Fitting a nanobody to TusB

Greasy side chains favor burial, while charges and backbone polar groups give up water reluctantly. A binder had to reconcile both on the helices and strands of this site, on the sulfurtransferase complex subunit TusB from Methanothermobacter.

Target: MGSVGFLVTKSPSELSFKTFLDLLDIWCEEYLKVYLISNGIYAAMEGNRYSHTIREISRTGNVFARKEDLMARGITREMLIDGVEVLEGLDRVVVDIMENLDMVFTF

Starting nanobody: EVQLVESGGGLVQPGRSLTLSCAASGFSLYFSMAGWYRQAPGKQRELVAAIFRRLHYDADSVKGRFTISRDNAKNSIYLQMNSLRPEDTALYYCAAPQQFPELKTYWGQGTQVTVSS

Computed backbone of the complex, before any changes:
Amino acid sequence: MGSVGFLVTKSPSELSFKTFLDLLDIWCEEYLKVYLISNGIYAAMEGNRYSHTIREISRTGNVFARKEDLMARGITREMLIDGVEVLEGLDRVVVDIMENLDMVFTF
Amino acid sequence: EVQLVESGGGLVQPGRSLTLSCAASGFSLYFSMAGWYRQAPGKQRELVAAIFRRLHYDADSVKGRFTISRDNAKNSIYLQMNSLRPEDTALYYCAAPQQFPELKTYWGQGTQVTVSS
């Protein structure tokens, strides 16, 4: 079974975010990992324009938000979509992208 | 055509420093993760450090001693290696995983680093 990763640095308000969602829909039958970092962590917040889409993906525990980016912006776990996992650091993300995932898209 | 060209290897004494360079062509390092691997004789290749935009990774074996960086104007990444030890002796490769549609990792030819007294 193939694995597909999405590394998202852009917020829901940026043009490239729509492209991410379109590709996500195309590859939705694969094993997915979605890493939200930098401004991408805003997609993990409850109430954003696409929060229903992110919630559906997160039901399988495949959506991650970087703790350091959340803390830098004053975002608490209570503000996050239920099911989003908080990651400390980048080690897992880097190893997955460099070695473990079959395909990676970055935004 | 994608190319990665390493430079900066050499023979150095233990405790000294060395800087490796990797120049990329055919794609932008700003939008791609890239990193350094090393392989010593008889050992498996290991990921040493990687960079994506402002984000950095370094392996436990080199943490605190090696620093990866990127210069977007030169489309290059660098590995600053401090406090070198004999066990750092290896062939060092620059690598970049390619995304759709290429679906393969591009590798440089490698630059030898030898740390000996």

All structures and binding outcomes here were predicted by computer, not measured. Numbering runs sequentially along each chain, without an antibody scheme. Every change was made to the binder, starting from the best design so far, the incumbent.

The first design changed Gln99 to Leu in the CDR3 loop. The starting nanobody had no reliable placement on TusB, so glutamine's contacts were unknown. The design ranked worse and also lacked a placement, leaving the reason unclear.

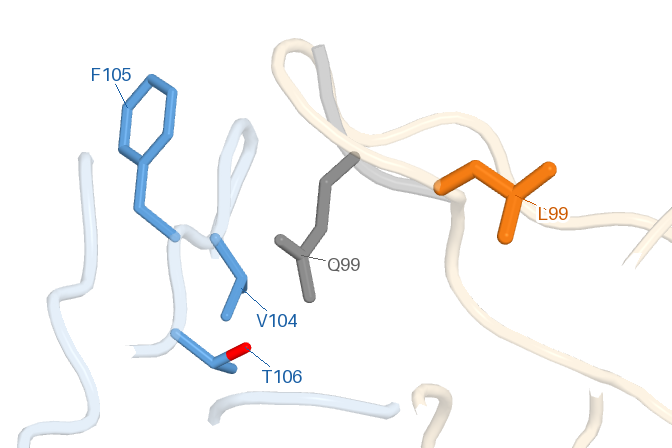
Gln99 to Leu, with the old side chain gray, the new one orange and target Val104, Phe105 and Thr106 blue. In every panel, a dashed line is a polar contact in that particular model; the discussion ignores those that don't recur across predictions.

Next came Leu55 to Gly and His56 to Phe in CDR2, again with no known partners. The modelled interaction got weaker, with no dependable structure to show why.

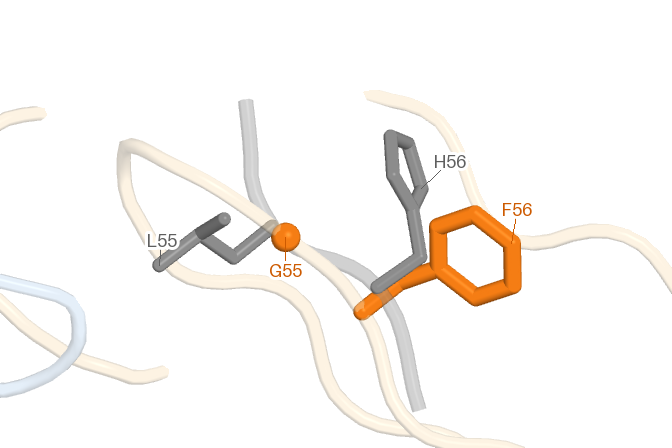
Leu55 to Gly and His56 to Phe, with the old binder overlaid on the new pose and no target residue near enough to draw.

Tyr57 to Trp and Pro97 to Lys altered CDR2 and CDR3 residues whose contacts were likewise unknown. This design ranked better and became the incumbent. Trp57 lay against target Leu90, Asp91 and Val94, hydrogen bonding to Asp91. Lys97 touched target Ile97 and Met98 and hydrogen bonded to the backbone of Ile97 and Leu101. Both side chains combine nonpolar surface with a hydrogen bond donor, which may explain their joint benefit.

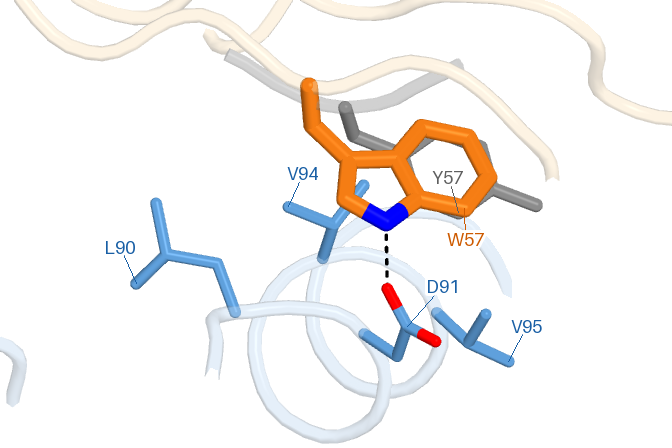
Tyr57 to Trp, with target Leu90, Asp91, Val94 and Val95.

Leu55 to Phe enlarged a residue resting on target Ile37. The ranking held about level, and leucine stayed. The ring additionally reached target Ser38 and Leu90, and binder Tyr37 met target Glu99, but the extra contact apparently added little.

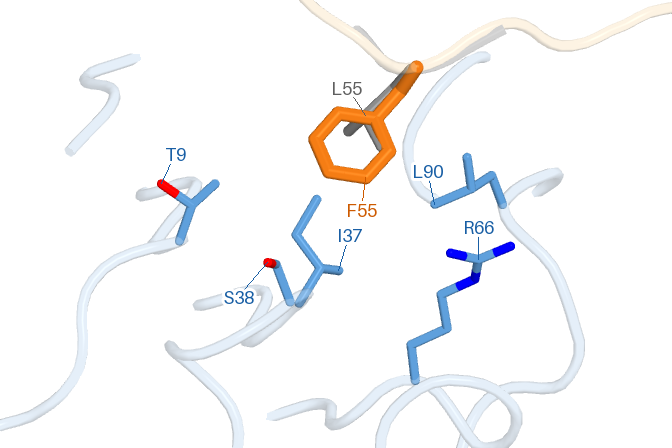
Leu55 to Phe, near target Ile37, Ser38 and Leu90.

Met33 to Ile, in CDR1, came with Lys97 to Leu. Both old residues touched target Ile97 and Met98. The modelled interface deteriorated sharply, and the placement became uncertain. Leucine cannot supply lysine's side-chain hydrogen bonds, though either change could have been responsible.

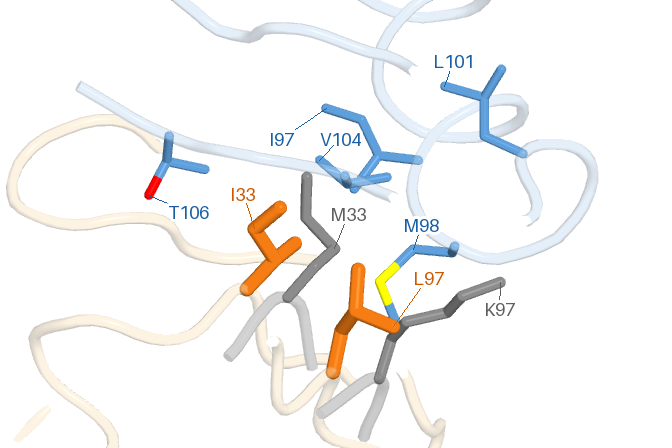
Met33 to Ile and Lys97 to Leu, near target Ile97, Met98, Leu101 and Val104.

Phe52 to Trp and Lys97 to His replaced a ring touching target Leu7 and Thr106 and the amine bonded to the target backbone. The design ranked far worse. No contacts could be trusted, but tryptophan may have been too bulky, or histidine too short.

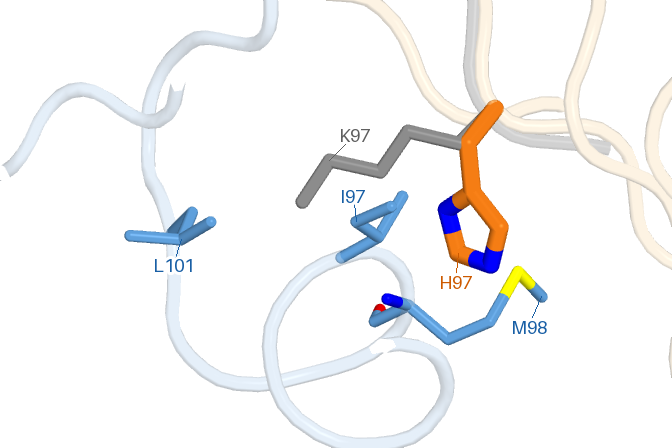
Lys97 to His, overlaid on the earlier pose, with target Ile97, Met98 and Leu101.

Arg53 to Tyr was paired with Trp57 to Asn. The arginine sat near the like charge of target Lys10, while the tryptophan covered target Leu90, Asp91 and Val94. The modelled interaction weakened, and the binder lost its defined position. Losing the large ring perhaps outweighed any relief from repulsion.

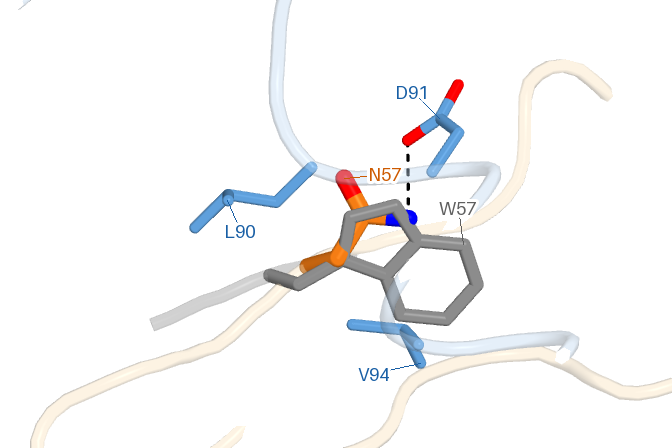
Trp57 to Asn, with target Leu90, Asp91 and Val94.

His56 to Asn and Lys97 to Ile exchanged a residue grazing target Leu90 and the lysine bonded to target Ile97 and Leu101. A far worse ranking followed, without a credible placement. The lysine, having more contacts to lose, was the likelier cause.

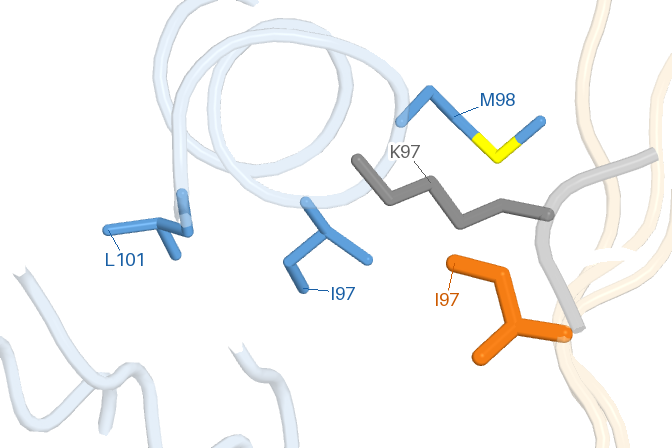
Lys97 to Ile, with target Ile97, Met98 and Leu101.

Lys97 to Phe changed that backbone-bonding residue alone. The modelled interaction became much weaker, and no settled arrangement emerged. Replacing lysine was thus enough to do the damage, probably because a hydrocarbon ring cannot satisfy backbone carbonyls.

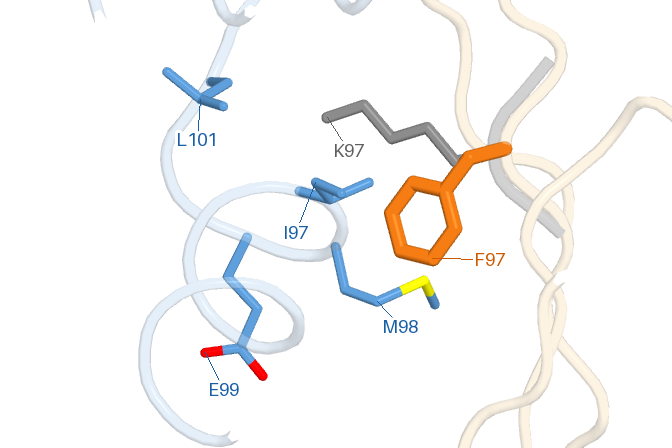
Lys97 to Phe, overlaid on the earlier pose, with target Ile97, Met98, Glu99 and Leu101.

Trp57 to Tyr and Lys97 to Trp altered the partners of target Asp91 and of the target backbone at Ile97 and Leu101. This design ranked far worse and could not be placed reliably. Both newcomers can donate hydrogen bonds, suggesting that geometry or charge also mattered.

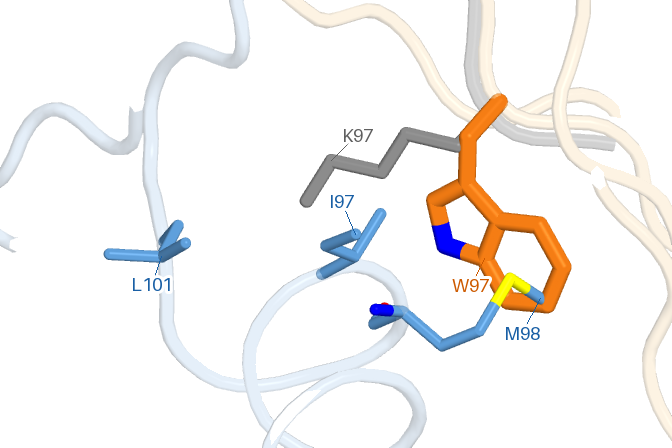
Lys97 to Trp, overlaid on the earlier pose, with target Ile97, Met98 and Leu101.

Leu103 to Arg put a charge where CDR3 touched target Asp102 and Met103. The ranking was essentially unchanged, so the incumbent stayed. Arginine kept only the Asp102 contact, with no salt bridge evident, while binder Phe100 picked up target Met103, possibly compensating.

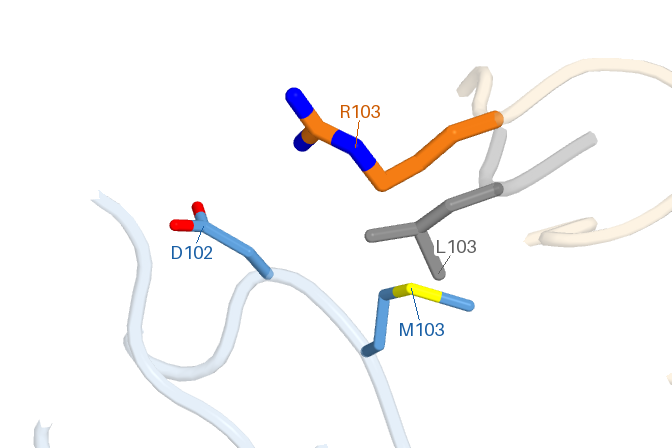
Leu103 to Arg, with target Asp102 and Met103.

Phe52 to Ile and Phe100 to Gly removed two rings, the first touching target Leu7 and Thr106, the second lacking a consistent partner. The modelled interface improved greatly, giving a new incumbent. Ile52 nestled among target Leu7, Val94 and Ile97, Gly100 formed a backbone-to-backbone hydrogen bond with target Val104, and binder Arg53 bonded to the backbone of target Thr106. Less bulk plausibly let the loops approach the strand, though neither change could be credited alone.

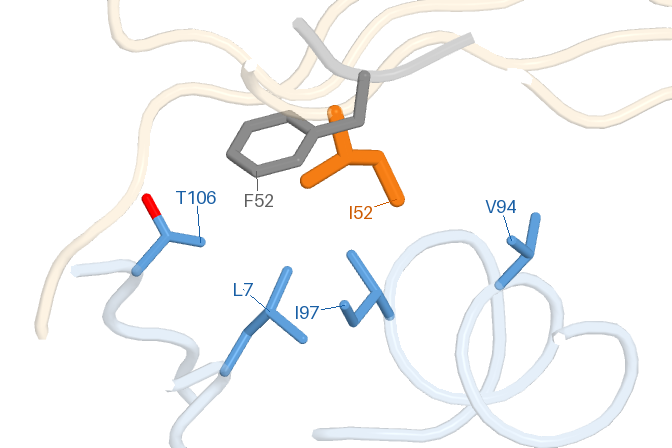
Phe52 to Ile, with target Leu7, Val94, Ile97 and Thr106.

Ile52 to Trp and His56 to Ile changed the residue in that hydrophobic cluster and the one brushing target Leu90. The result ranked far worse. Ile56 still only brushed Leu90, but Trp52 met target Leu7, Thr9 and Thr106, and binder Arg53 lost its hydrogen bonds to Thr106, suggesting crowding.

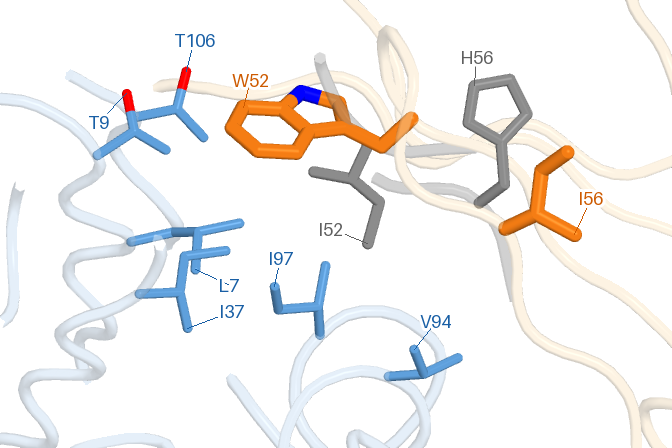
Ile52 to Trp and His56 to Ile, near target Leu7, Thr9, Val94 and Thr106.

Trp57 to Tyr and Gln99 to Leu replaced hydrogen bond partners of target Asp91 and the target Thr106 backbone, respectively. The modelled interaction weakened greatly. Tyr57 touched target Asp91 and Val94, and Leu99 touched target Val104, but both bonds vanished, and packing apparently could not replace them.

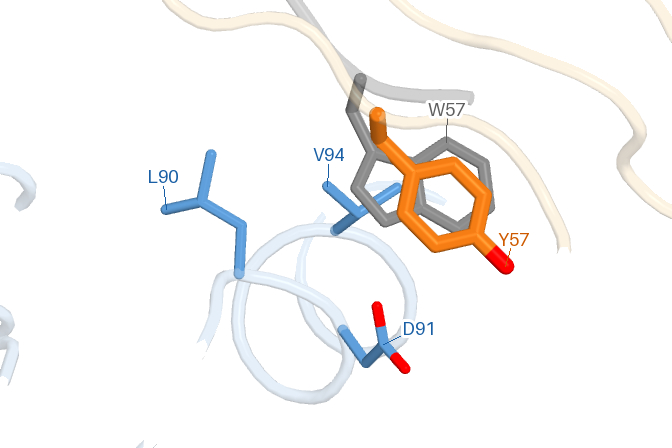
Trp57 to Tyr, with target Leu90, Asp91 and Val94.

Gln99 to Phe changed only the glutamine bonded to target Thr106. It ranked worse. The ring lay on target Val104 and Thr106, while binder Ile52 lost target Val94 and Ile97. This stretch of backbone seemed to prefer a polar partner.

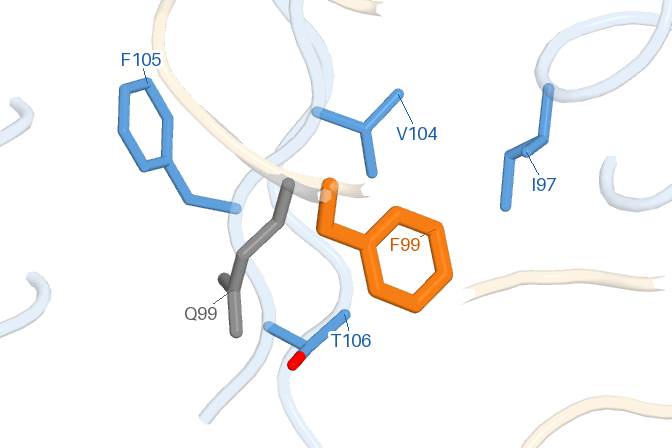
Gln99 to Phe, with target Ile97, Val104, Phe105 and Thr106.

Trp57 to Phe swapped the ring spanning target Leu90, Asp91 and Val94. The modelled interface deteriorated badly. Phenylalanine lost Leu90 and the Asp91 hydrogen bond, and binder Arg53 lost its bond to the target backbone. Tryptophan's breadth and ring NH probably both counted.

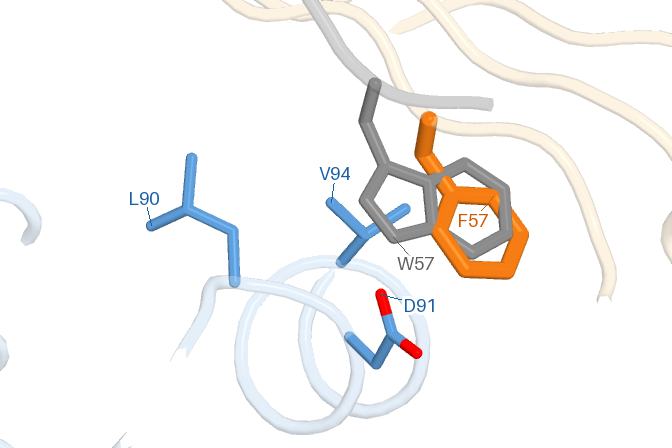
Trp57 to Phe, with target Leu90, Asp91 and Val94.

Ile52 to Trp then appeared alone, at the contact with target Leu7, Val94 and Ile97. It ranked far worse. Tryptophan again met target Thr9 and Thr106, and binder Arg53 again lost its hydrogen bonds, so the apparent crowding needed no change at position 56.

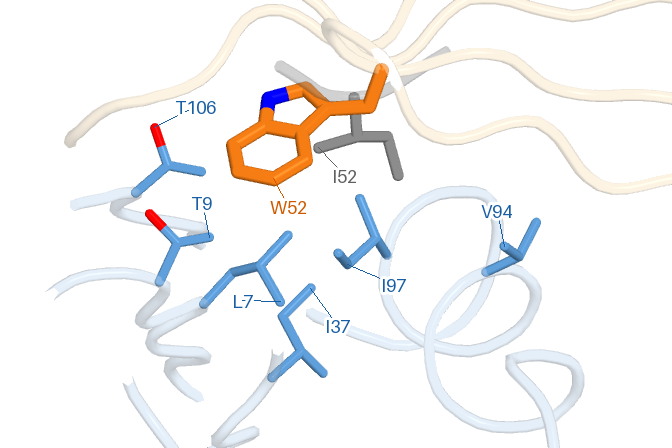
Ile52 to Trp, near target Leu7, Thr9, Val94, Ile97 and Thr106.

Leu103 to Gly removed a side chain touching target Asp102 and Val104. The modelled interaction got stronger, and the change was kept. Glycine only skimmed Asp102, but binder Lys97 traded a backbone bond at target Met98 for its earlier ones at Ile97 and Leu101, and binder Gln99 settled against target Thr106. A smaller, more flexible residue may have let CDR3 seat better.

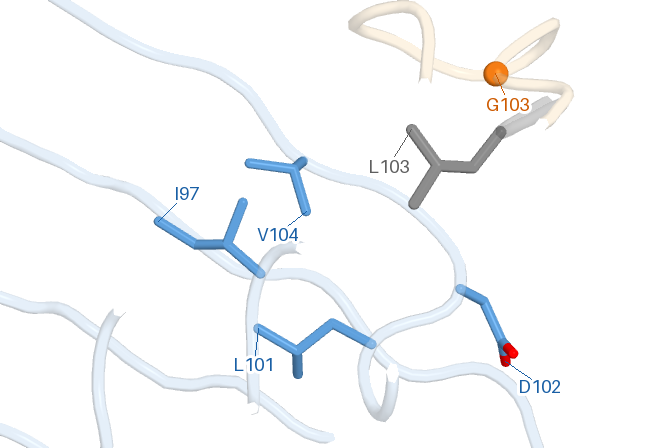
Leu103 to Gly, with target Ile97, Leu101, Asp102 and Val104.

That design was the best overall and ranked far better than the start. It carried Phe52 to Ile, Tyr57 to Trp, Pro97 to Lys, Phe100 to Gly and Leu103 to Gly.

Final nanobody: EVQLVESGGGLVQPGRSLTLSCAASGFSLYFSMAGWYRQAPGKQRELVAAIIRRLHWDADSVKGRFTISRDNAKNSIYLQMNSLRPEDTALYYCAAKQQGPEGKTYWGQGTQVTVSS

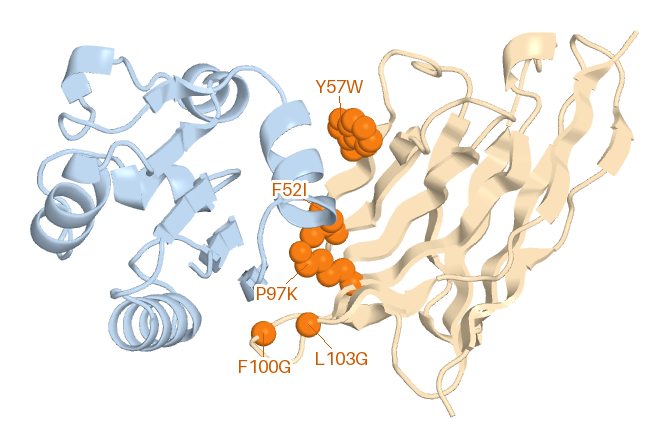
The final complex, with the target pale blue, the binder pale orange and side chains that differ from the start as orange spheres.

The predictions favored a binder that covered TusB's hydrophobic surface while hydrogen bonding to its backbone. Binder position 97 wanted lysine's long, flexible amine for the backbone of target Ile97 and Leu101. Position 57 wanted tryptophan, to cover target Leu90 and Val94 and bond to Asp91. A compact hydrophobic residue suited position 52, while binder Arg53, Gln99 and Gly100 supplied hydrogen bonds along the target strand at Val104 and Thr106, with binder Met33 packed alongside.

Glycine was favored at binder position 103 and, together with Ile52, at 100. The changes to avoid were tryptophan at 52, smaller rings at 57, greasy side chains at 99 and giving up the lysine at 97.